Biochemist: The target is the DNA-processing protein DprA from Lactobacillaceae, possibly just one domain of it: MTLKEYLLRIHLCSGIGLVSENKIFEFIKINHQIPSDYDLMLLLNLNFQKTRNLYQLIYSDKITRLIEQNLCQFDYITILDETYPEKLREIYQPPLVLFYKGDLNLLNYPILGVVGARKHSQYANEVLNQLLPTVIQKPIVTISGLAHGVDSLCHRITIGNHGKTIGVIGTGLDICYPHENQQLQQEMMKNHLVISEFKATSSPRAFHFPLRNRIIAGLCDSILVVEARKKSGSLITANLALQENRNVLVVPGKINSELSVGCNLLFKDGAKPIFDSQDILEEFRMT

The starting design is a 65-residue minibinder: MKEELKEIFKGLSEDNFYDKFVKFIRLIFKKNGLPVPDDGHELLKPVKNLSKALIKFDELYEELR

Predicted structure:
């Protein structure tokens, strides 16, 4: 069994969370070998019976069938692969396994994240149609979460202007959430890239989406925020990007608009105001 | 703390995630004797590792569901 296959097996085991997964990876980095059952007991602070149950699960036919189910339709990379993005390697608790469909080479380009309100105004639509076409004439790939609203605008405008885009989702790749994005997700799987930390058949869960957002923040070089209410999840994504030392760019909005209060707050944290496409291109040194 | 967390996790959805996560951070700050601003943006500012906080929130949700 290869170290890459072992990481996939660990990732598919119920009861192993991201923190435990990363502890096992730290062992593999140091020792260049698969941990024994004794190593797992110490790493994860398990009693004898829990260690035995985990060891049996890792090597079980159940996990083999899950691997076959995912690999029937989708590919994967692990943090051990040379193709795994260096920027993502460096975040806190990086995803050890990513499932994908589409062109993995898109991860090698400069990446602009685009996030914002799920219930956006016509202003968001107008602004993104004004800004994105010029930006994507450069070798810049957009990334977003395939959610309603600004995420969908990002992907559709990028595609409609012959650019390339990456979707990061909080479900298995075989599930489209929201349902309204089914055709968009299929198009992106064919001609672009969709990635997920979650195995096939994983249903949408409320907490999957903030976890997914750390991957968006970790992959982008810059993130553009368009319309965010004060209590928006996109502000969490922007703050994750700030903490990973990514450039945070904000389309200014009216101070009396609820769709602008949240994103305008980011200016107090040092976010760059965007007035035109050249303001974005400066962050990529492509002016 | 366990009972307070169960209340926070009750009815967790994508639409209320920010509010529930802010309540979680408030609970942690109160238990550690830290200042607790009323504004969620100001509360999240001093969180040195937001990704760690999100991952911990998820782990506790899975543990207590």
């Amino acid at each position: 069994m290869t170290l890459k296959e072992y990481l996939l097996r660990i990732h598919l085991c119920s009861g192993i969370g991201l923190v435990s997964e990363n502890k096992i990876f730290e062992f593999i980095k140091i020792n260049h070998q698969i941990p024994s059952d004794y190593d797992l007991m110490l790493l994860l602070n398990l009693n004898f019976q829990k260690t035995r149950n985990l060891y049996q699960l890792i090597y079980s036919d159940k996990i083999t069938r899950l691997i076959e189910q995912n690999l029937c339709q989708f590919d994967y990379i692990t943090i051990l692969d040379e193709t795994y993005p260096e920027k993502l390697r460096e975040i806190y608790q990086p995803p050890l396994v990513l499932f994908y469909k589409g062109d993995l080479n898109l991860l090698n380009y400069p990446i602009l994240g685009v996030v914002g309100a799920r219930k956006h105004s016509q202003y968001a639509n107008e602004v993104l149609n004004q800004l994105l076409p010029t930006v994507i004439q450069k070798p810049i790939v957009t990334i977003s979460g395939l959610a309603h609203g600004v995420d969908s605008l990002c992907h559709r405008i990028t595609i409609g202007n012959h650019g390339k885009t990456i979707g990061v989702i909080g479900t298995g790749l075989d599930i489209c959430y929201p349902h309204e994005n089914q055709q968009l997700q299929q198009e992106m799987m064919k001609n672009h890239l969709v990635i997920s930390e979650f195995k096939a058949t994983s249903s949408p869960r409320a907490f999957h989406f903030p976890l997914r957002n750390r991957i968006i923040a970790g992959l982008c070089d810059s993130i553009l925020v368009v319309e965010a209410r004060k209590k928006s999840g996109s502000l969490i994504t922007a703050n994750l990007a700030l903490q990973e030392n990514r450039n945070v760019l904000v389309v200014p909005g009216k101070i009396n608009s609820e769709l602008s209060v949240g994103c305008n707050l980011l200016f107090k944290d040092g976010a760059k105001p965007i007035f035109d496409s050249q303001d974005i291109l400066e962050e990529f040194r492509m002016t | 703390m366990k009972e307070e967390l169960k209340e926070i996790f009750k009815g967790l959805s994508e639409d209320n995630f920010y509010d529930k996560f802010v309540k979680f951070i408030r609970l942690i700050f109160k238990k550690n004797g830290l200042p607790v601003p009323d504004d969620g943006h100001e509360l999240l500012k001093p969180v040195k590792n937001l990704s760690k906080a999100l991952i911990k929130f998820d782990e506790l949700y899975e543990e207590l569901r």

What is the site like?

Structural biologist: It is largely helical, with hydrophobic target residues such as F207, P210, L211, I236 and L240. Nearby loops supply Y92 and the basic R118, K230 and K231. All the structures and binding changes here are a computer model's predictions, not observations.

Biochemist: The first round is K48Y, at a binder loop lysine that only grazes target Q243. What is it likely to do to binding?

Structural biologist: Likely diminish it. The variant has no reliable pose, and so faint an original contact doesn't explain why. The starting design remains the parent, our best so far.

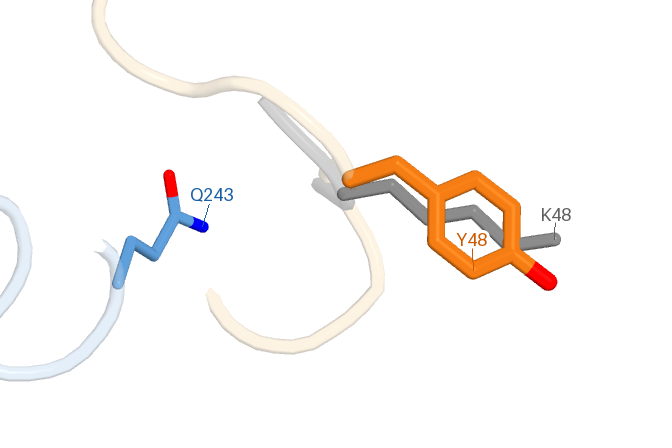
K48Y near target Q243, with the old side chain gray, the new one orange and target residues blue. Throughout, dashed lines are the polar contacts of just the one model drawn; only those that persist from model to model count as bonds in the text.

Biochemist: Binder D15, in a loop, forms a salt bridge with target R118. Does D15N make the binder stick better?

Structural biologist: No, predicted binding is far worse, with no dependable pose. Asparagine keeps roughly the shape but lacks the charge, which probably matters beside that arginine.

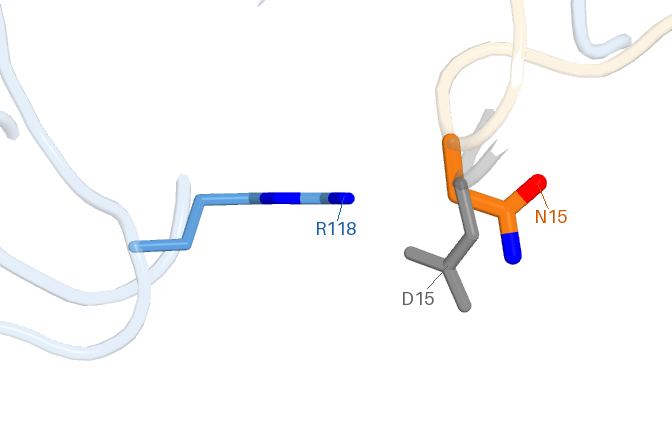
D15N overlaid on the parent's pose, with target R118.

Biochemist: Binder L12, in the same loop, rests on target A206. Is a colleague right that L12Y binds more poorly than the parent?

Structural biologist: No, it is predicted to bind far more strongly and becomes the parent. Tyrosine reaches target F207 as well as A206, so the larger ring probably covers more hydrophobic surface. Other contacts shift too: binder F21 gains target I236, for example, while binder K45 loses its salt bridge to target D269.

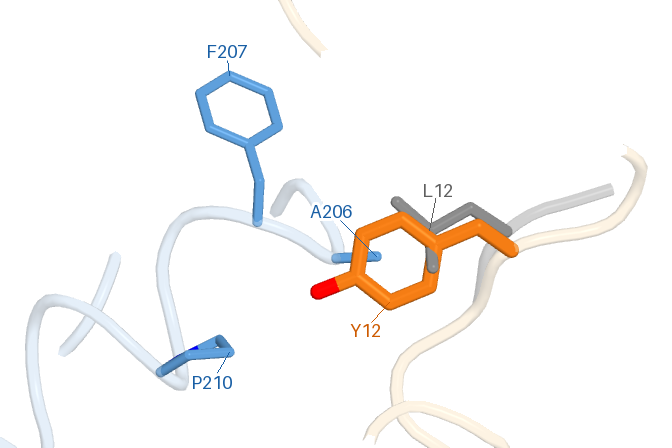
L12Y with target A206, F207 and P210.

Biochemist: Its neighbor, binder S13, just brushes target A206. What should S13D do?

Structural biologist: Likely weaken binding sharply, and no convincing pose emerges. The serine's marginal contact offers no clear explanation.

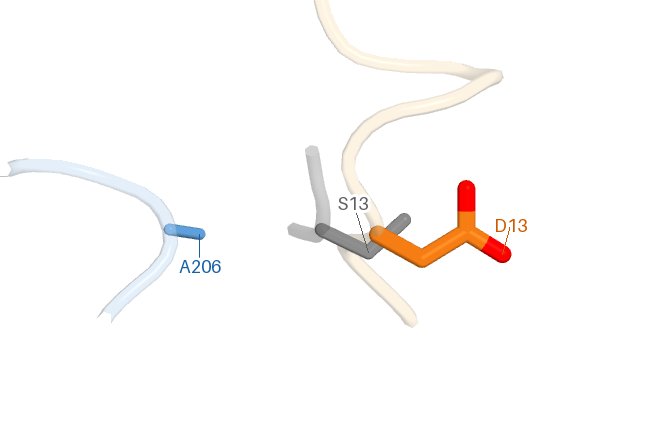
S13D overlaid on the parent's pose, with target A206.

Biochemist: Now E14D, V47I and L50F together. Binder E14 forms a salt bridge with target R118, hydrogen-bonds to Y177 and lies against F209. Binder V47 and L50 make backbone hydrogen bonds to target Q243, and L50, in helix 4, sits against target N239 and L240. Does the trio improve binding?

Structural biologist: No, binding is predicted to be far worse, and the pose is uncertain. Aspartate may fall short of its partners, or phenylalanine may crowd the target, but the mutations can't be separated.

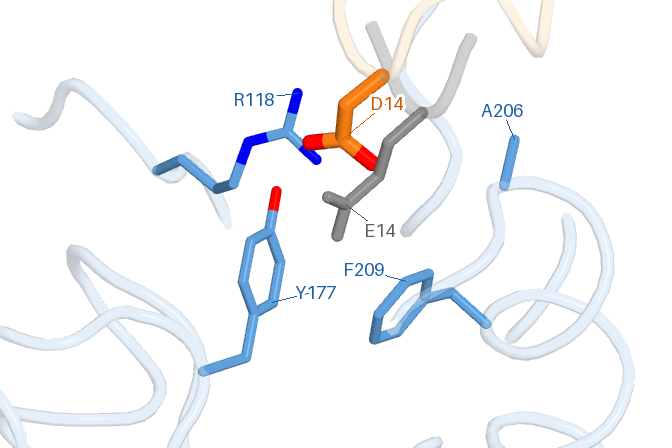
E14D overlaid on the parent's pose, with target R118, Y177, A206 and F209.

Biochemist: Binder D58, in helix 4, leans on target L211. Would D58A bind more poorly than the parent?

Structural biologist: Yes, in the prediction. Alanine touches both F207 and L211 on the target, which looks chemically suitable, though binder R65 loses F207. The contacts don't readily account for the decline, and the parent stays.

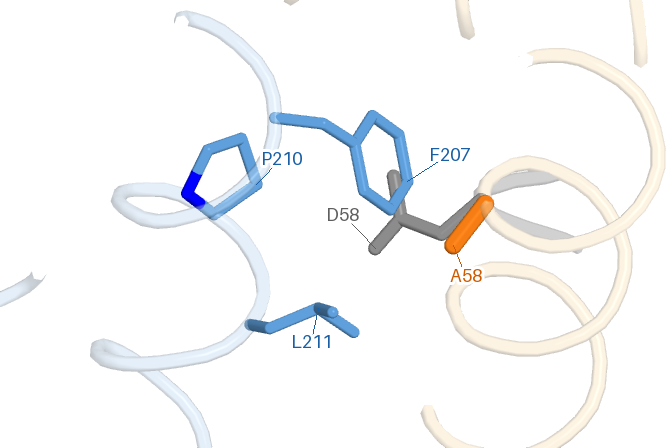
D58A with target F207, P210 and L211.

Biochemist: Binder D19, in helix 2, makes a salt bridge with target K231. What is D19H likely to do?

Structural biologist: Likely diminish binding greatly. Histidine finds no lasting contact, and binder R65 again leaves target F207. Losing the negative charge opposite the lysine is a plausible cause.

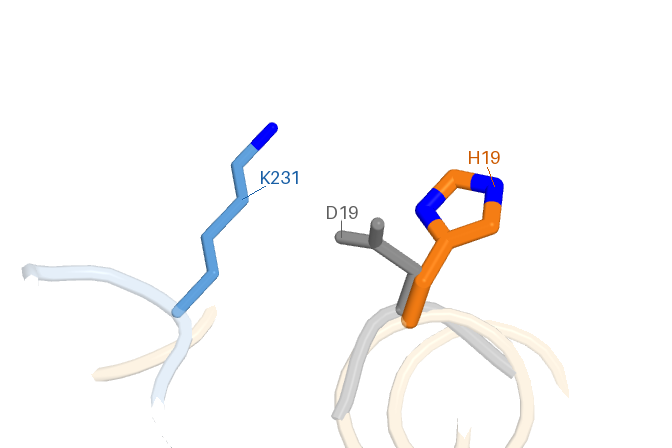
D19H with target K231.

Biochemist: In the same helix, binder F17 nestles against target P210 and I236. Does F17K help it stick?

Structural biologist: No, modelled binding is much worse, with no trustworthy pose. Lysine presumably gives up the ring's packing and brings a charge onto a greasy patch.

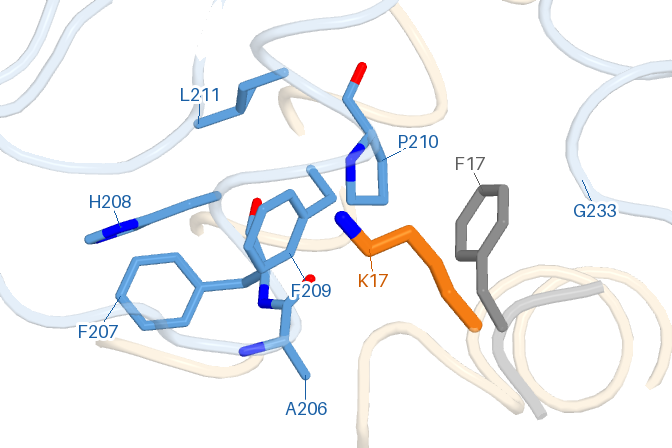
F17K overlaid on the parent's pose, with target residues including F207, P210 and L211.

Biochemist: This round combines K48P, D58A and E62Q. Binder K48 skims target Q243, binder D58 meets target L211, and binder E62, in helix 4, lies on target F207. Is this variant weaker than the parent?

Structural biologist: No, it is predicted to bind more strongly, and all three mutations carry forward. Binder P48 still only skims Q243, A58 touches F207 and L211, and Q62 keeps F207. Binder Y12 gains a hydrogen bond to the backbone of target A206, and binder L54 gains target L211. Proline may stiffen the loop, and shedding two charges may suit the hydrophobic patch. But D58A alone fared worse, so the credit belongs to the combination.

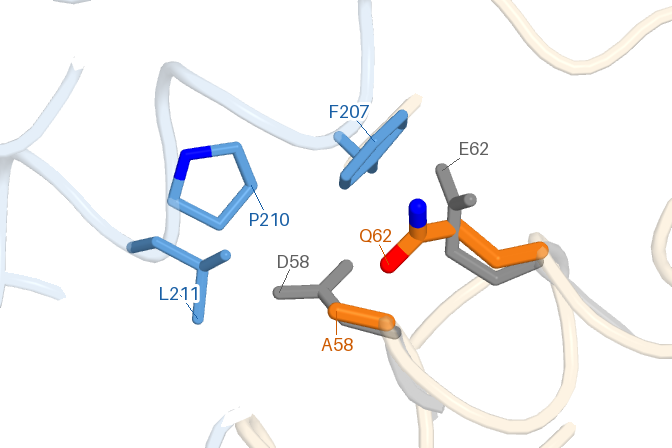
D58A and E62Q with target F207, P210 and L211.

Biochemist: On this parent, binder S13 still barely reaches target A206. What is S13D likely to do here?

Structural biologist: Likely little or nothing, so it isn't kept. Aspartate also just brushes A206, although binder D19 loses its bridge to target K231 and binder I55 loses target R214. The earlier large penalty apparently depends on the rest of the binder.

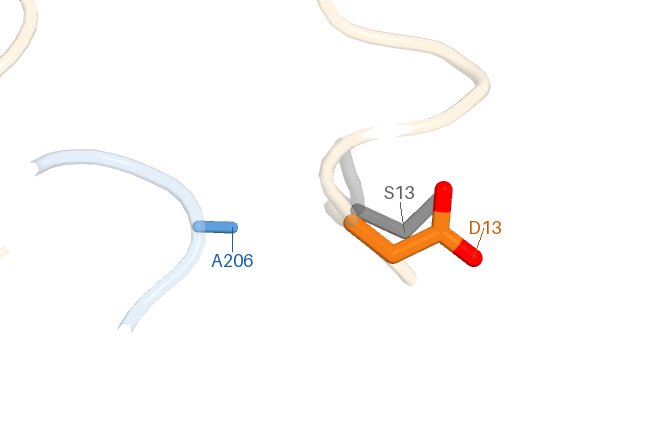
S13D with target A206.

Biochemist: Next come I28M, L44I and V47I. Binder I28, in helix 2, has no stable target contact, L44 in helix 3 touches target I236, and binder V47 has its backbone bond to target Q243. Does binding improve?

Structural biologist: No, it is predicted to worsen. Binder M28 stays clear of the target, and I44 adds target L235. Binder I47 now only grazes Q243, and binder N49 loses target Y92. The lost hydrogen bond may contribute, but no mutation is isolated.

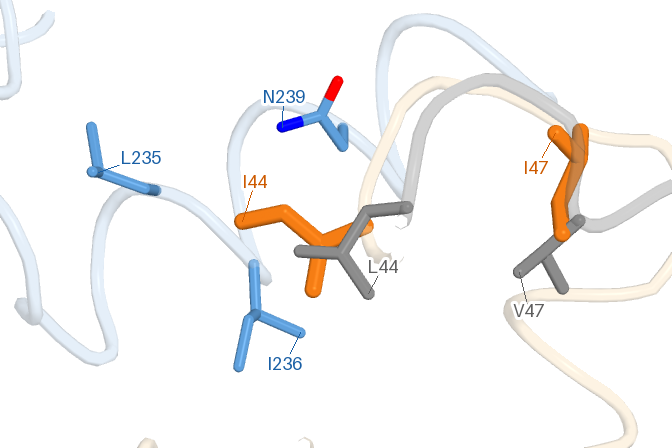
L44I and V47I with target L235, I236 and N239.

Biochemist: Take L50V, I55Q and R65W. Binder L50 contacts target N239, L240 and Q243. Binder I55, in helix 4, fits against target L18, Y92, Q93 and R214, while the binder's terminal R65 lies near the like-charged target R205. Is this set weaker than the parent?

Structural biologist: Yes, far weaker by prediction. Binder V50 keeps the backbone bond but loses N239. Q55 hydrogen-bonds to the backbone of target Y92 but gives up Q93 and R214, and W65 hardly meets R205. Binder D39 also loses its salt bridge to target K230. Poorer packing may outweigh any relief from repulsion.

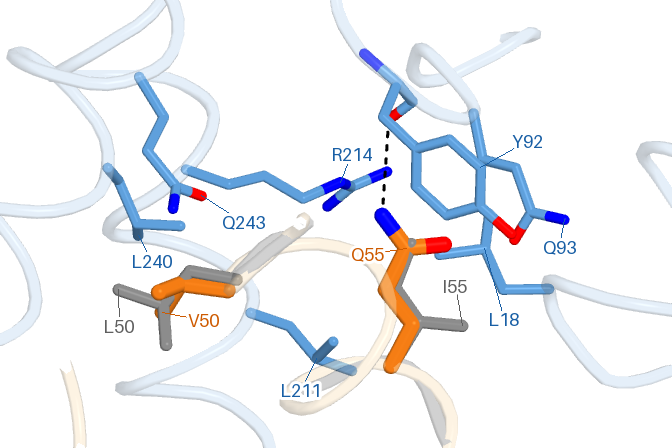
I55Q and L50V with target residues including L18, Y92, L240 and Q243.

Biochemist: What should D15N, N49A and K52R do together? Binder D15 pairs with target R118, while binder N49, in a loop, and K52, in helix 4, both rest on target Y92.

Structural biologist: Likely diminish binding. Binder R52 adds a hydrogen bond to Y92, but A49 leaves that ring and merely brushes target Q243. Binder N15 holds no steady contact. Given the earlier D15N result, the missing salt bridge is a reasonable suspect.

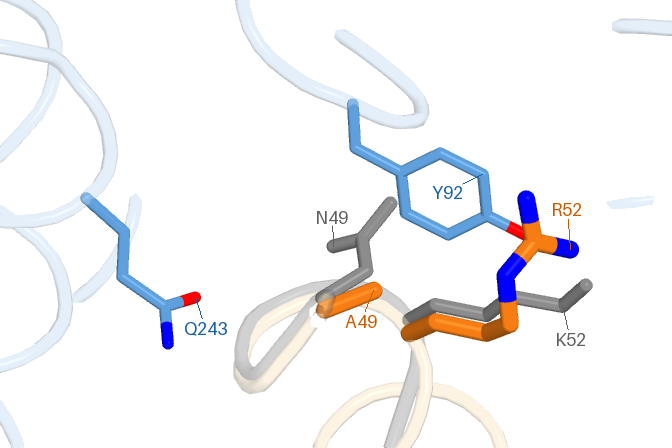
K52R and N49A with target Y92 and Q243.

Biochemist: Consider D39E, L50I and I55M. Binder D39, in a loop, pairs with target K230. Binder L50 sits on target N239 and L240, and binder I55 on target L18, Y92, Q93 and R214. Do these make it stick better?

Structural biologist: No, computed binding is far worse. Binder I50 and M55 keep those partners, but E39 has no stable contact. Binder L54 trades target L211 for L240, while binder N49 loses target Y92 and binder A58 loses target F207. The lost bridge or shifted helix 4 packing could be responsible.

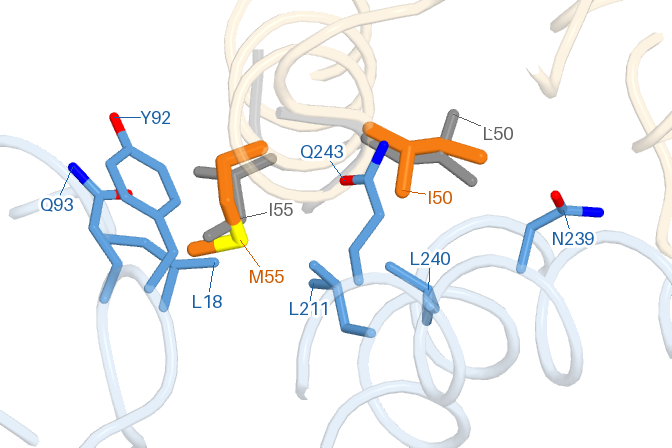
I55M and L50I with target residues including L18, Y92, N239 and L240.

Biochemist: Which design is best overall?

Structural biologist: The one carrying L12Y, K48P, D58A and E62Q. It has a confidently modelled interface and is predicted to bind far better than the start: MKEELKEIFKGYSEDNFYDKFVKFIRLIFKKNGLPVPDDGHELLKPVPNLSKALIKFAELYQELR

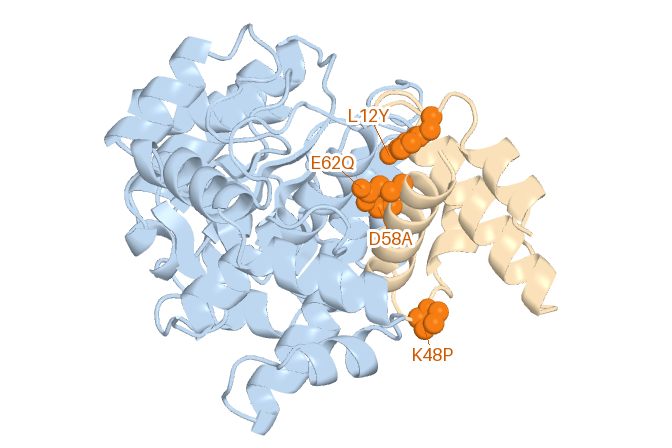
The final complex, with the target pale blue, the binder pale orange and the changed side chains as orange spheres.

Biochemist: So what does this target want from a binder?

Structural biologist: The predictions favor aromatic rings at binder positions 12 and 17: tyrosine against target A206 and F207, and phenylalanine against P210 and I236. They favor acidic binder residues facing the target's basic ones, especially D15 at R118 and D19 at K231. Binder E14 and D39 make similar bridges, though they were changed only alongside other residues.

With that same caveat, the predictions favor keeping binder V47 and L50, with their backbone bonds to target Q243, and the hydrophobic I55 by target L18 and Y92. Binder P48, A58 and Q62 are favored as a set.

They argue against a positive charge at binder position 17, neutralizing 15 or 19, and tyrosine at 48. They also caution against assuming that a similar side chain is harmless, or that a mutation behaves the same on every parent.